# Shaping a minibinder against 7,8-dihydroneopterin aldolase

Our target is 7,8-dihydroneopterin aldolase from Rhodospirillales.

Target sequence: MTGHGIRQVFLRDMVLMASIGVYAHERTARQRIRINVDLSVADDNAGVGHDDLSRVVDYAKLADQVRALCGAEHVRLVETLAERIAEAALADIRVIAARITVEKLDIFPDAVSAGVTVERRRC

Starting binder: GEAEFRRAKKETLALMKKEGVNLESLPQIKRWFARKFALIESPGGQRLLIDVYHSVFQEEEARQQ

Folding the sequences together gives this model.
């Protein structure tokens, strides 16, 4: 792929309230989670054209998708939520890889967080 | 058991009040438990304290929602 670059598009440290987890107490209240999304996007020779939003992956739309997925029905596994976010991001054909981190921020008093990172690539 | 958990929770809440913890402050609740967790040497005691933490923290978090 010499001659073509990769653009990184990302969401950093989005904190959301989500209904997630397998423990009984996680079914009765939403908890703080933190989301990080890192997308590798093909960056063609024409770049951004004449400052054209259509030539880039729109991180505002990505943020809306993440909010919708996190606010949906209860999810048991952080892996499931991470996989759904990756799938949504990869629906844009320009996205060649998605790396998603989902963290529970309050599950342990003596840890900053616990969670998972999932990476999915276009085959 | 359930009786041990209820006793531990009652004792923990009383101690938190005695020490001046604002039981409506999620950050203060979390910090108090983190400090107490560091003082417990047995896995059984740690598990019980985590269960009490989830109960205390979740109840207040739900109340604020």
């Amino acid at each position: 792929m010499t001659g073509h670059g990769i653009r990184q598009v990302f969401l950093r440290d989005m904190v959301l309230m989500a209904s997630i987890g397998v423990y009984a107490h996680e079914r009765t209240a939403r908890q703080r989670i933190r989301i990080n999304v890192d997308l590798s996007v093909a960056d063609d020779n024409a770049g951004v054209g004449h400052d054209d939003l259509s030539r880039v992956v729109d991180y505002a739309k990505l943020a809306d998708q993440v909010r919708a997925l996190c606010g949906a029905e209860h999810v048991r596994l952080v892996e499931t939520l991470a996989e759904r976010i990756a799938e949504a991001a990869l629906a844009d054909i320009r996205v060649i890889a998605a790396r998603i981190t989902v963290e529970k921020l309050d599950i342990f008093p003596d840890a900053v967080s616990a969670g998972v990172t999932v990476e999915r690539r276009r085959c | 058991g359930e009786a041990e958990f209820r006793r531990a929770k009652k004792e923990t809440l009383a101690l938190m009040k005695k020490e001046g913890v604002n039981l409506e402050s999620l950050p203060q609740i979390k910090r108090w438990f983190a400090r107490k967790f560091a003082l417990i040497e047995s896995p059984g005691g740690q598990r019980l304290l985590i269960d009490v933490y989830h109960s205390v923290f979740q109840e207040e978090e739900a109340r604020q929602q």

Every structure and every effect on binding here is computed rather than measured.

## Around the target's Pro109 loop

We begin with A34F, which renders the binder far less potent in predicted binding. Ala34, on the binder's second helix, rests against the target's Pro109. With phenylalanine there, the binder cannot be placed reliably, so I infer that this spot fits a methyl group but not a ring. The start remains the running best.

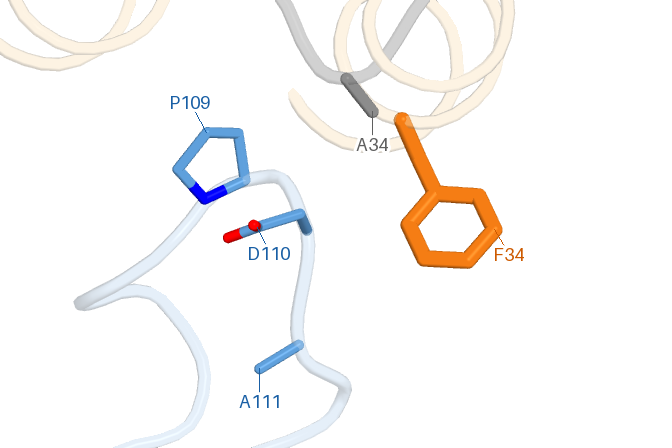
A34F beside target Pro109, Asp110 and Ala111, with the old side chain gray, the new one orange and target residues blue. The close-ups each come from a single predicted structure, whose polar contacts are dashed; the text follows the consensus of the predictions, so the two can differ.

After Y53W, the binder shows a large loss in predicted affinity. Its Tyr53, on the third helix, hydrogen-bonds to the backbone of target Asp106 and leans on Pro109. Tryptophan is bulkier and lacks the hydroxyl, and either difference might explain why no convincing complex emerges. We keep tyrosine.

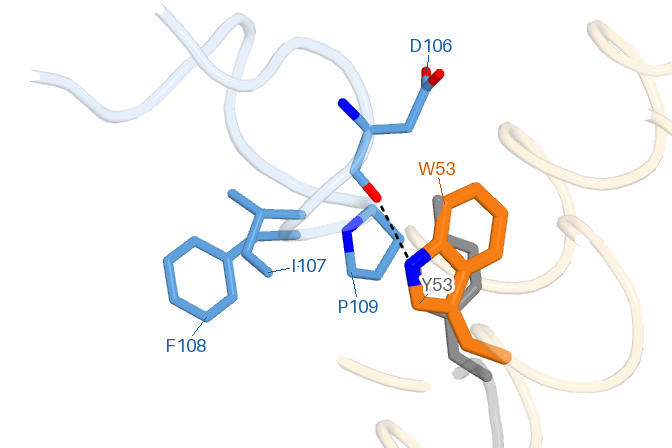
Y53W beside target Asp106, Ile107, Phe108 and Pro109.

The pair K30M and F37I is expected to weaken binding greatly. The binder's Lys30 forms a salt bridge with target Asp106, hydrogen-bonds to the Leu105 backbone and touches Pro109, while its Phe37 lies against target Asp110. Methionine cannot replace those polar bonds, but with two mutations and no trustworthy structure, we cannot divide the blame. Neither stays.

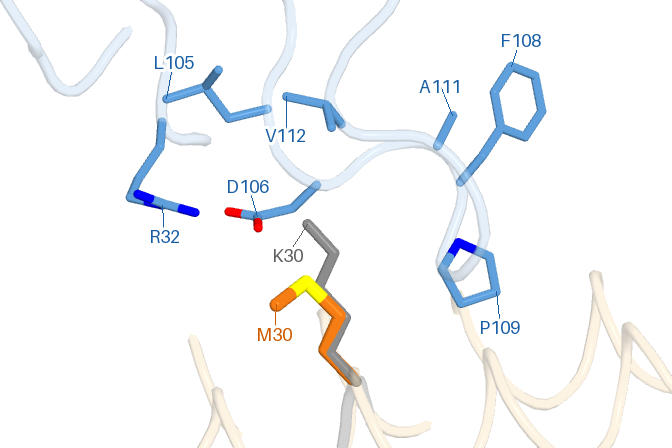
K30M, overlaid on the earlier design's pose, near target Leu105, Asp106 and Pro109.

Carrying F37Y and F57W, the binder is impaired in modelled binding. Its two phenylalanines meet target Asp110 and Asp106, respectively. Both replacements remain aromatic but add size and a polar group. Perhaps one crowds the loop, although the new arrangement is too uncertain to tell. We stay with the start.

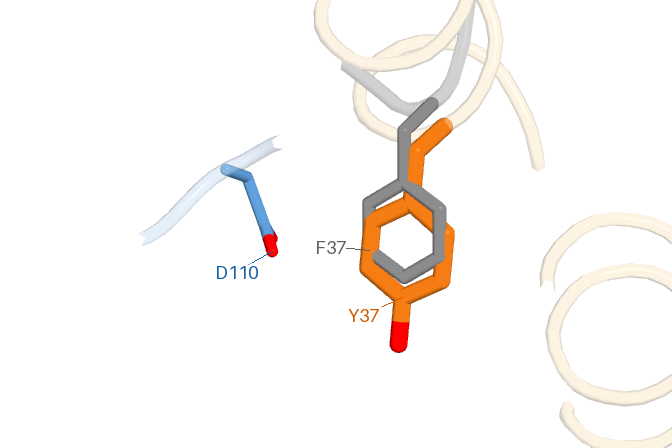
F37Y beside target Asp110.

With K30E and Q65N, the complex is predicted to form far less readily. Glutamate puts a negative charge where the binder's lysine pairs with target Asp106, so repulsion is plausible. Asparagine also shortens the binder's last side chain, at a position that hydrogen-bonds to the target's Arg30 backbone. No dependable structure separates these explanations, and we drop both mutations.

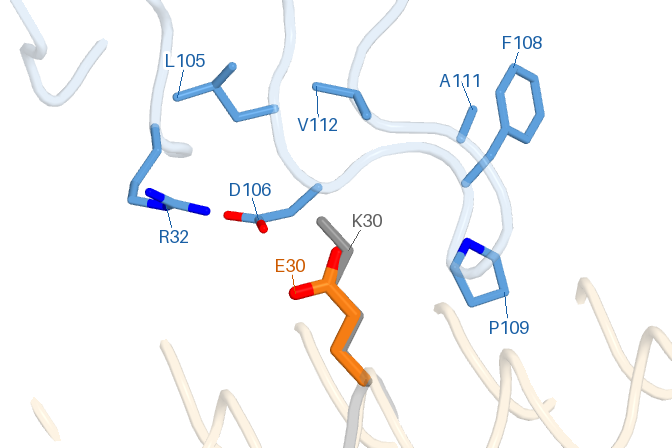
K30E, overlaid on the earlier design's pose, near target Arg32, Leu105 and Asp106.

## The third helix and its neighbors

Now consider F37L with Q58H: predicted binding improves. The binder's Leu37 preserves the contact with target Asp110. Its Gln58 touches target His25 and Ala29 and hydrogen-bonds to Thr28, whereas the new histidine concentrates on His25, both touching it and hydrogen-bonding to it. Binder Tyr53 also gains contact with target Phe108. Either mutation could be responsible, and this design becomes the running best.

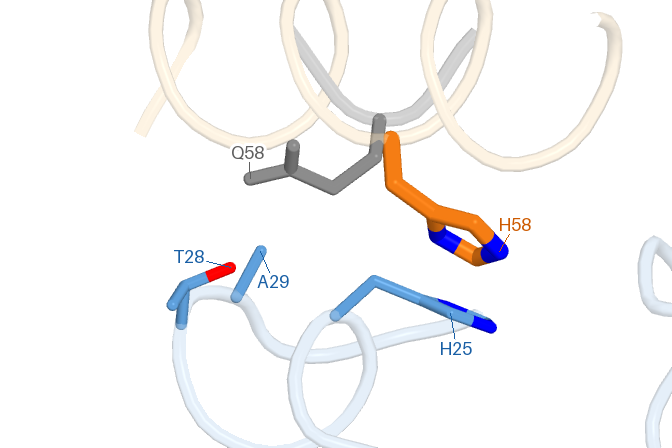
Q58H beside target His25, Thr28 and Ala29.

Adding F57I and E61L renders the binder less potent in predicted binding. Its Phe57 sits against target Asp106, which isoleucine only grazes. Leucine at 61 keeps the glutamate's contact with target Gln31, but binder Lys30 loses touch with target Pro109. The thinner packing may account for the decline, and we keep neither mutation.

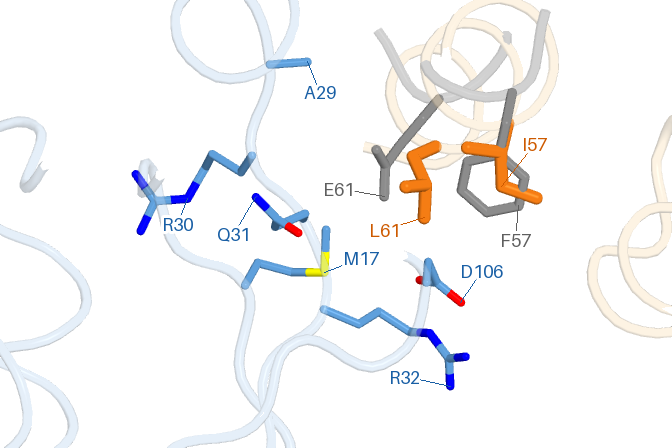
F57I and E61L near target Arg30, Gln31 and Asp106.

After E61N alone, the binder shows a gain in computed affinity over the running best. Its Glu61 touches target Gln31 but holds a negative charge close to Asp106. Asparagine gives up that contact, removes the charge and hydrogen-bonds to the target's Arg30 backbone. Trading repulsion for a hydrogen bond probably helps, and we carry Asn61 forward.

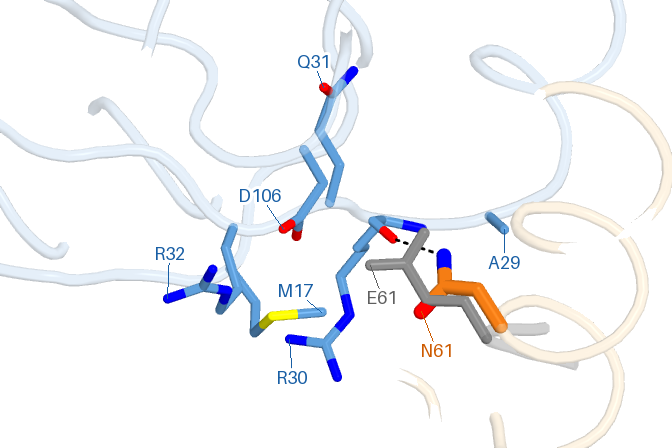
E61N near target Arg30, Gln31 and Asp106.

Together, A34L and N61K are expected to weaken binding sharply. The binder's Ala34 contact with target Pro109 and its Asn61 bond to the target's Arg30 backbone are both at stake, and the new contacts cannot be read reliably. Crowding at 34 would agree with A34F, though the long, charged lysine may contribute. We discard both.

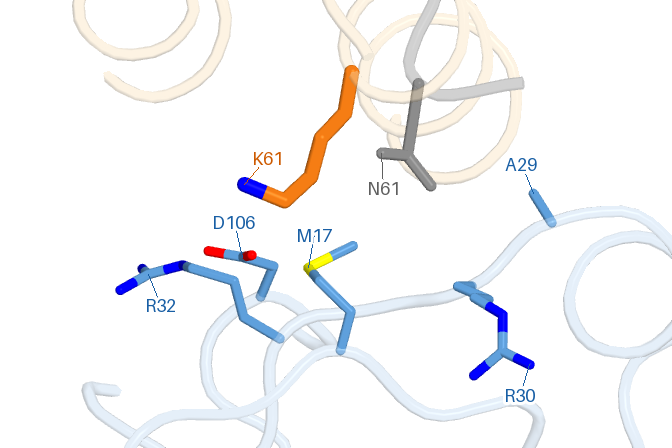
N61K near target Arg30, Arg32 and Asp106.

## Both helices along the target's loop

Carrying K30Y and F33M, the binder is severely impaired in predicted binding. Both original residues touch target Pro109, and this design finds no clear placement. Tyrosine cannot reproduce the lysine's salt bridge to target Asp106, while methionine replaces a flat ring with a flexible chain. Either could matter, and the running best stands.

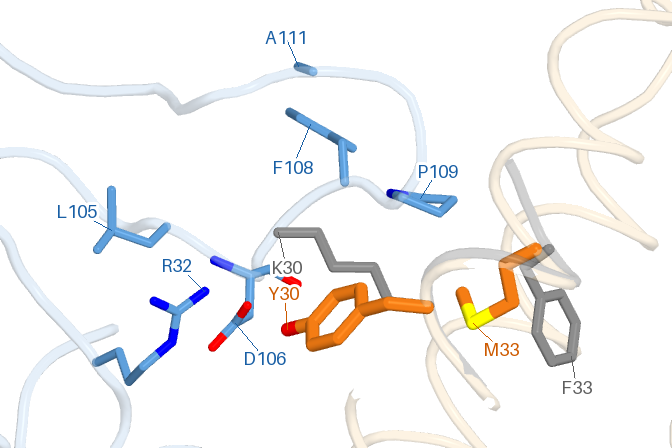
K30Y and F33M, overlaid on the earlier design's pose, near target Asp106 and Pro109.

With H54R and H58F, the complex is predicted to form far more readily. The binder's His54 hydrogen-bonds to the backbone of target Ile107. Arginine keeps that bond, lies against Ile107 and Tyr23, and hydrogen-bonds to Tyr23 too. At binder position 58, histidine by now only touches target His25, while phenylalanine spans His25, Asp106 and Ile107. Longer polar reach and broader packing may both contribute, and the pair joins the running best.

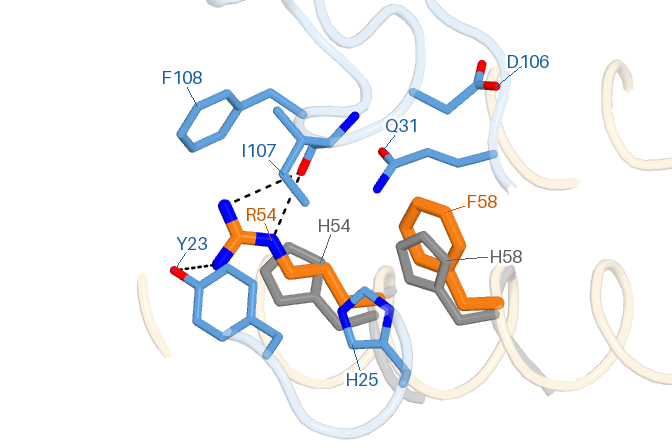
H54R and H58F beside target Tyr23, His25, Asp106 and Ile107.

Next come K30R and Q65D: modelled binding worsens. The binder's new arginine keeps the lysine's contacts and adds hydrogen bonds to the backbones of target Phe108 and Ala111. Binder Asp65 exchanges glutamine's packing and backbone bond with target Arg30 for a salt bridge. Binder Arg54 and Phe58 even gain contact with target His25 and Gln31, respectively. These contacts do not explain the decline, and we keep neither mutation.

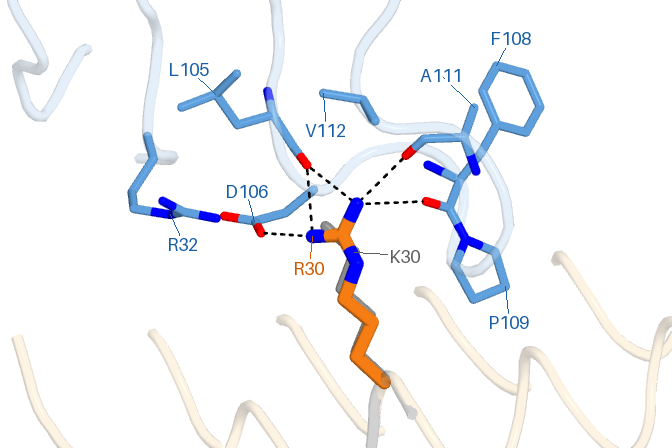
K30R near target Leu105, Asp106, Phe108 and Ala111.

Combining Y53N and R54I renders the binder far less potent in predicted binding. Its Tyr53 and Arg54 hydrogen-bond to the target backbone at Asp106 and Ile107 and cover nearby side chains. Asparagine is much shorter than tyrosine, and isoleucine's side chain cannot hydrogen-bond. Both anchors may be lost, though no reliable structure confirms it. We set this design aside.

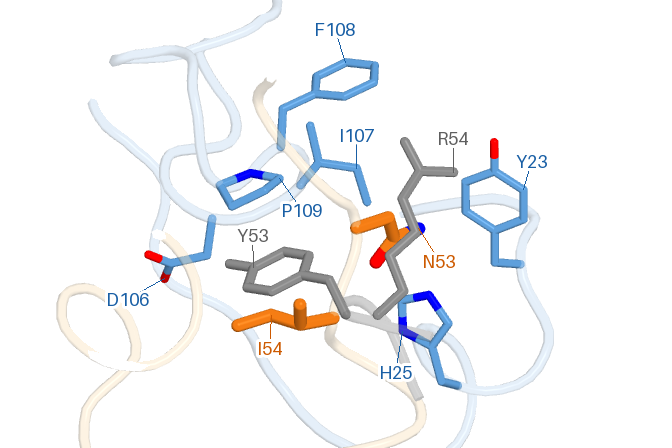
Y53N and R54I, overlaid on the earlier design's pose, near target Tyr23, Asp106 and Ile107.

After K30N and Y53V, the binder shows a large loss in computed affinity. Its Lys30 and Tyr53 both hold target Asp106, one by the side chain and one by the backbone. Asparagine lacks the charge and valine the hydroxyl-bearing ring, which may be why the binder's placement becomes uncertain. Both original residues stay.

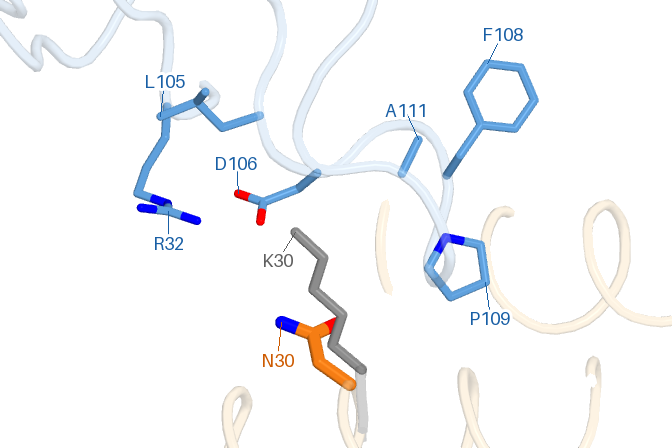
K30N, overlaid on the earlier design's pose, near target Leu105, Asp106 and Pro109.

## Beside the target's Tyr23 and Ile107

On its own, R54F is expected to weaken binding greatly. The ring touches target Tyr23, His25, Glu26 and Ile107, but arginine's hydrogen bonds disappear. Binder Phe58 also trades target Ile107 for Gln31, and binder Glu59 meets target His25. The added packing apparently cannot make up for the losses, so we keep arginine.

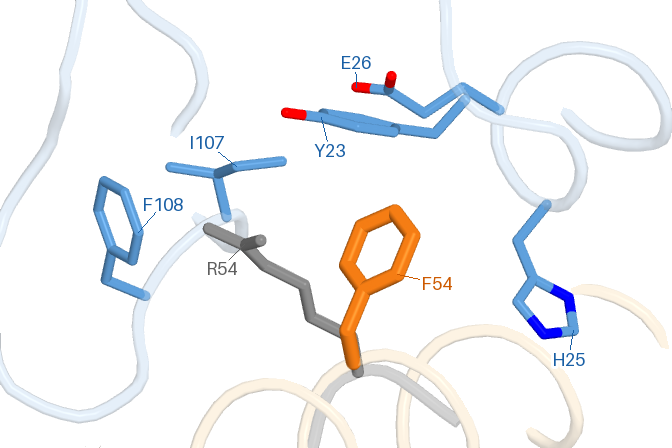
R54F beside target Tyr23, His25, Glu26 and Ile107.

Carrying R54L, the binder is impaired in predicted binding relative to the running best. Leucine touches target His25 and Ile107 but misses Tyr23 and loses arginine's hydrogen bonds. Binder Ile50 and Phe58 also lose contact with target Phe108 and Ile107, respectively. Again I infer that hydrophobic contact alone serves this position less well, and Arg54 stays.

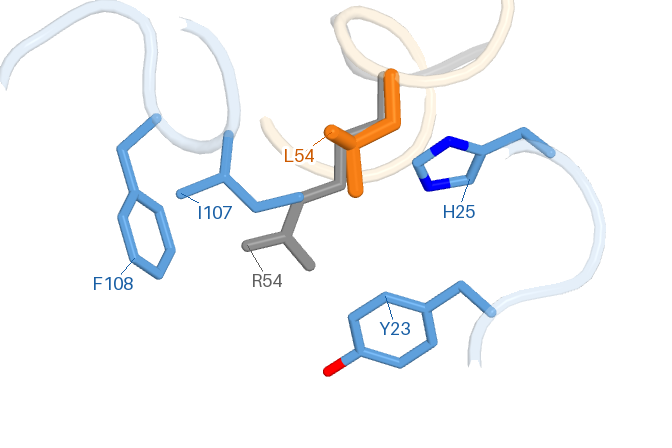
R54L beside target Tyr23, His25, Ile107 and Phe108.

## The interface as a whole

The best design overall differs from the start by F37L, H54R, Q58F and E61N. It is predicted to bind far better, with a confidently modelled interface.

Final binder: GEAEFRRAKKETLALMKKEGVNLESLPQIKRWFARKLALIESPGGQRLLIDVYRSVFFEENARQQ

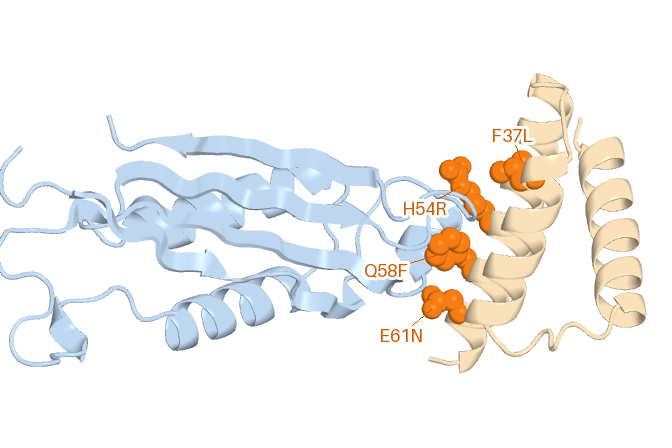
The final complex, with the target pale blue, the binder pale orange and side chains that differ from the start as orange spheres.

So what does this target want? The predictions favor a binder that grips the target's loop from Leu105 to Asp110. On the binder's second helix, that means lysine at 30 to pair with target Asp106, a small alanine at 34, and hydrophobic Phe33 and Leu37 around target Pro109.

On the third helix, they favor Tyr53 and Arg54, which combine packing with hydrogen bonds to the target backbone, aromatic rings at 57 and 58, and a neutral, polar Asn61. Beyond the helix, Gln65 holds the target's Arg30 backbone. The evidence is most direct at 34, 53, 54 and 61, where mutations appear alone.

The predictions argue against bulk at 34, tryptophan at 53, purely hydrophobic side chains at 54 and a negative charge at 61. Every design that replaces Lys30 also fares worse, though always alongside a second mutation.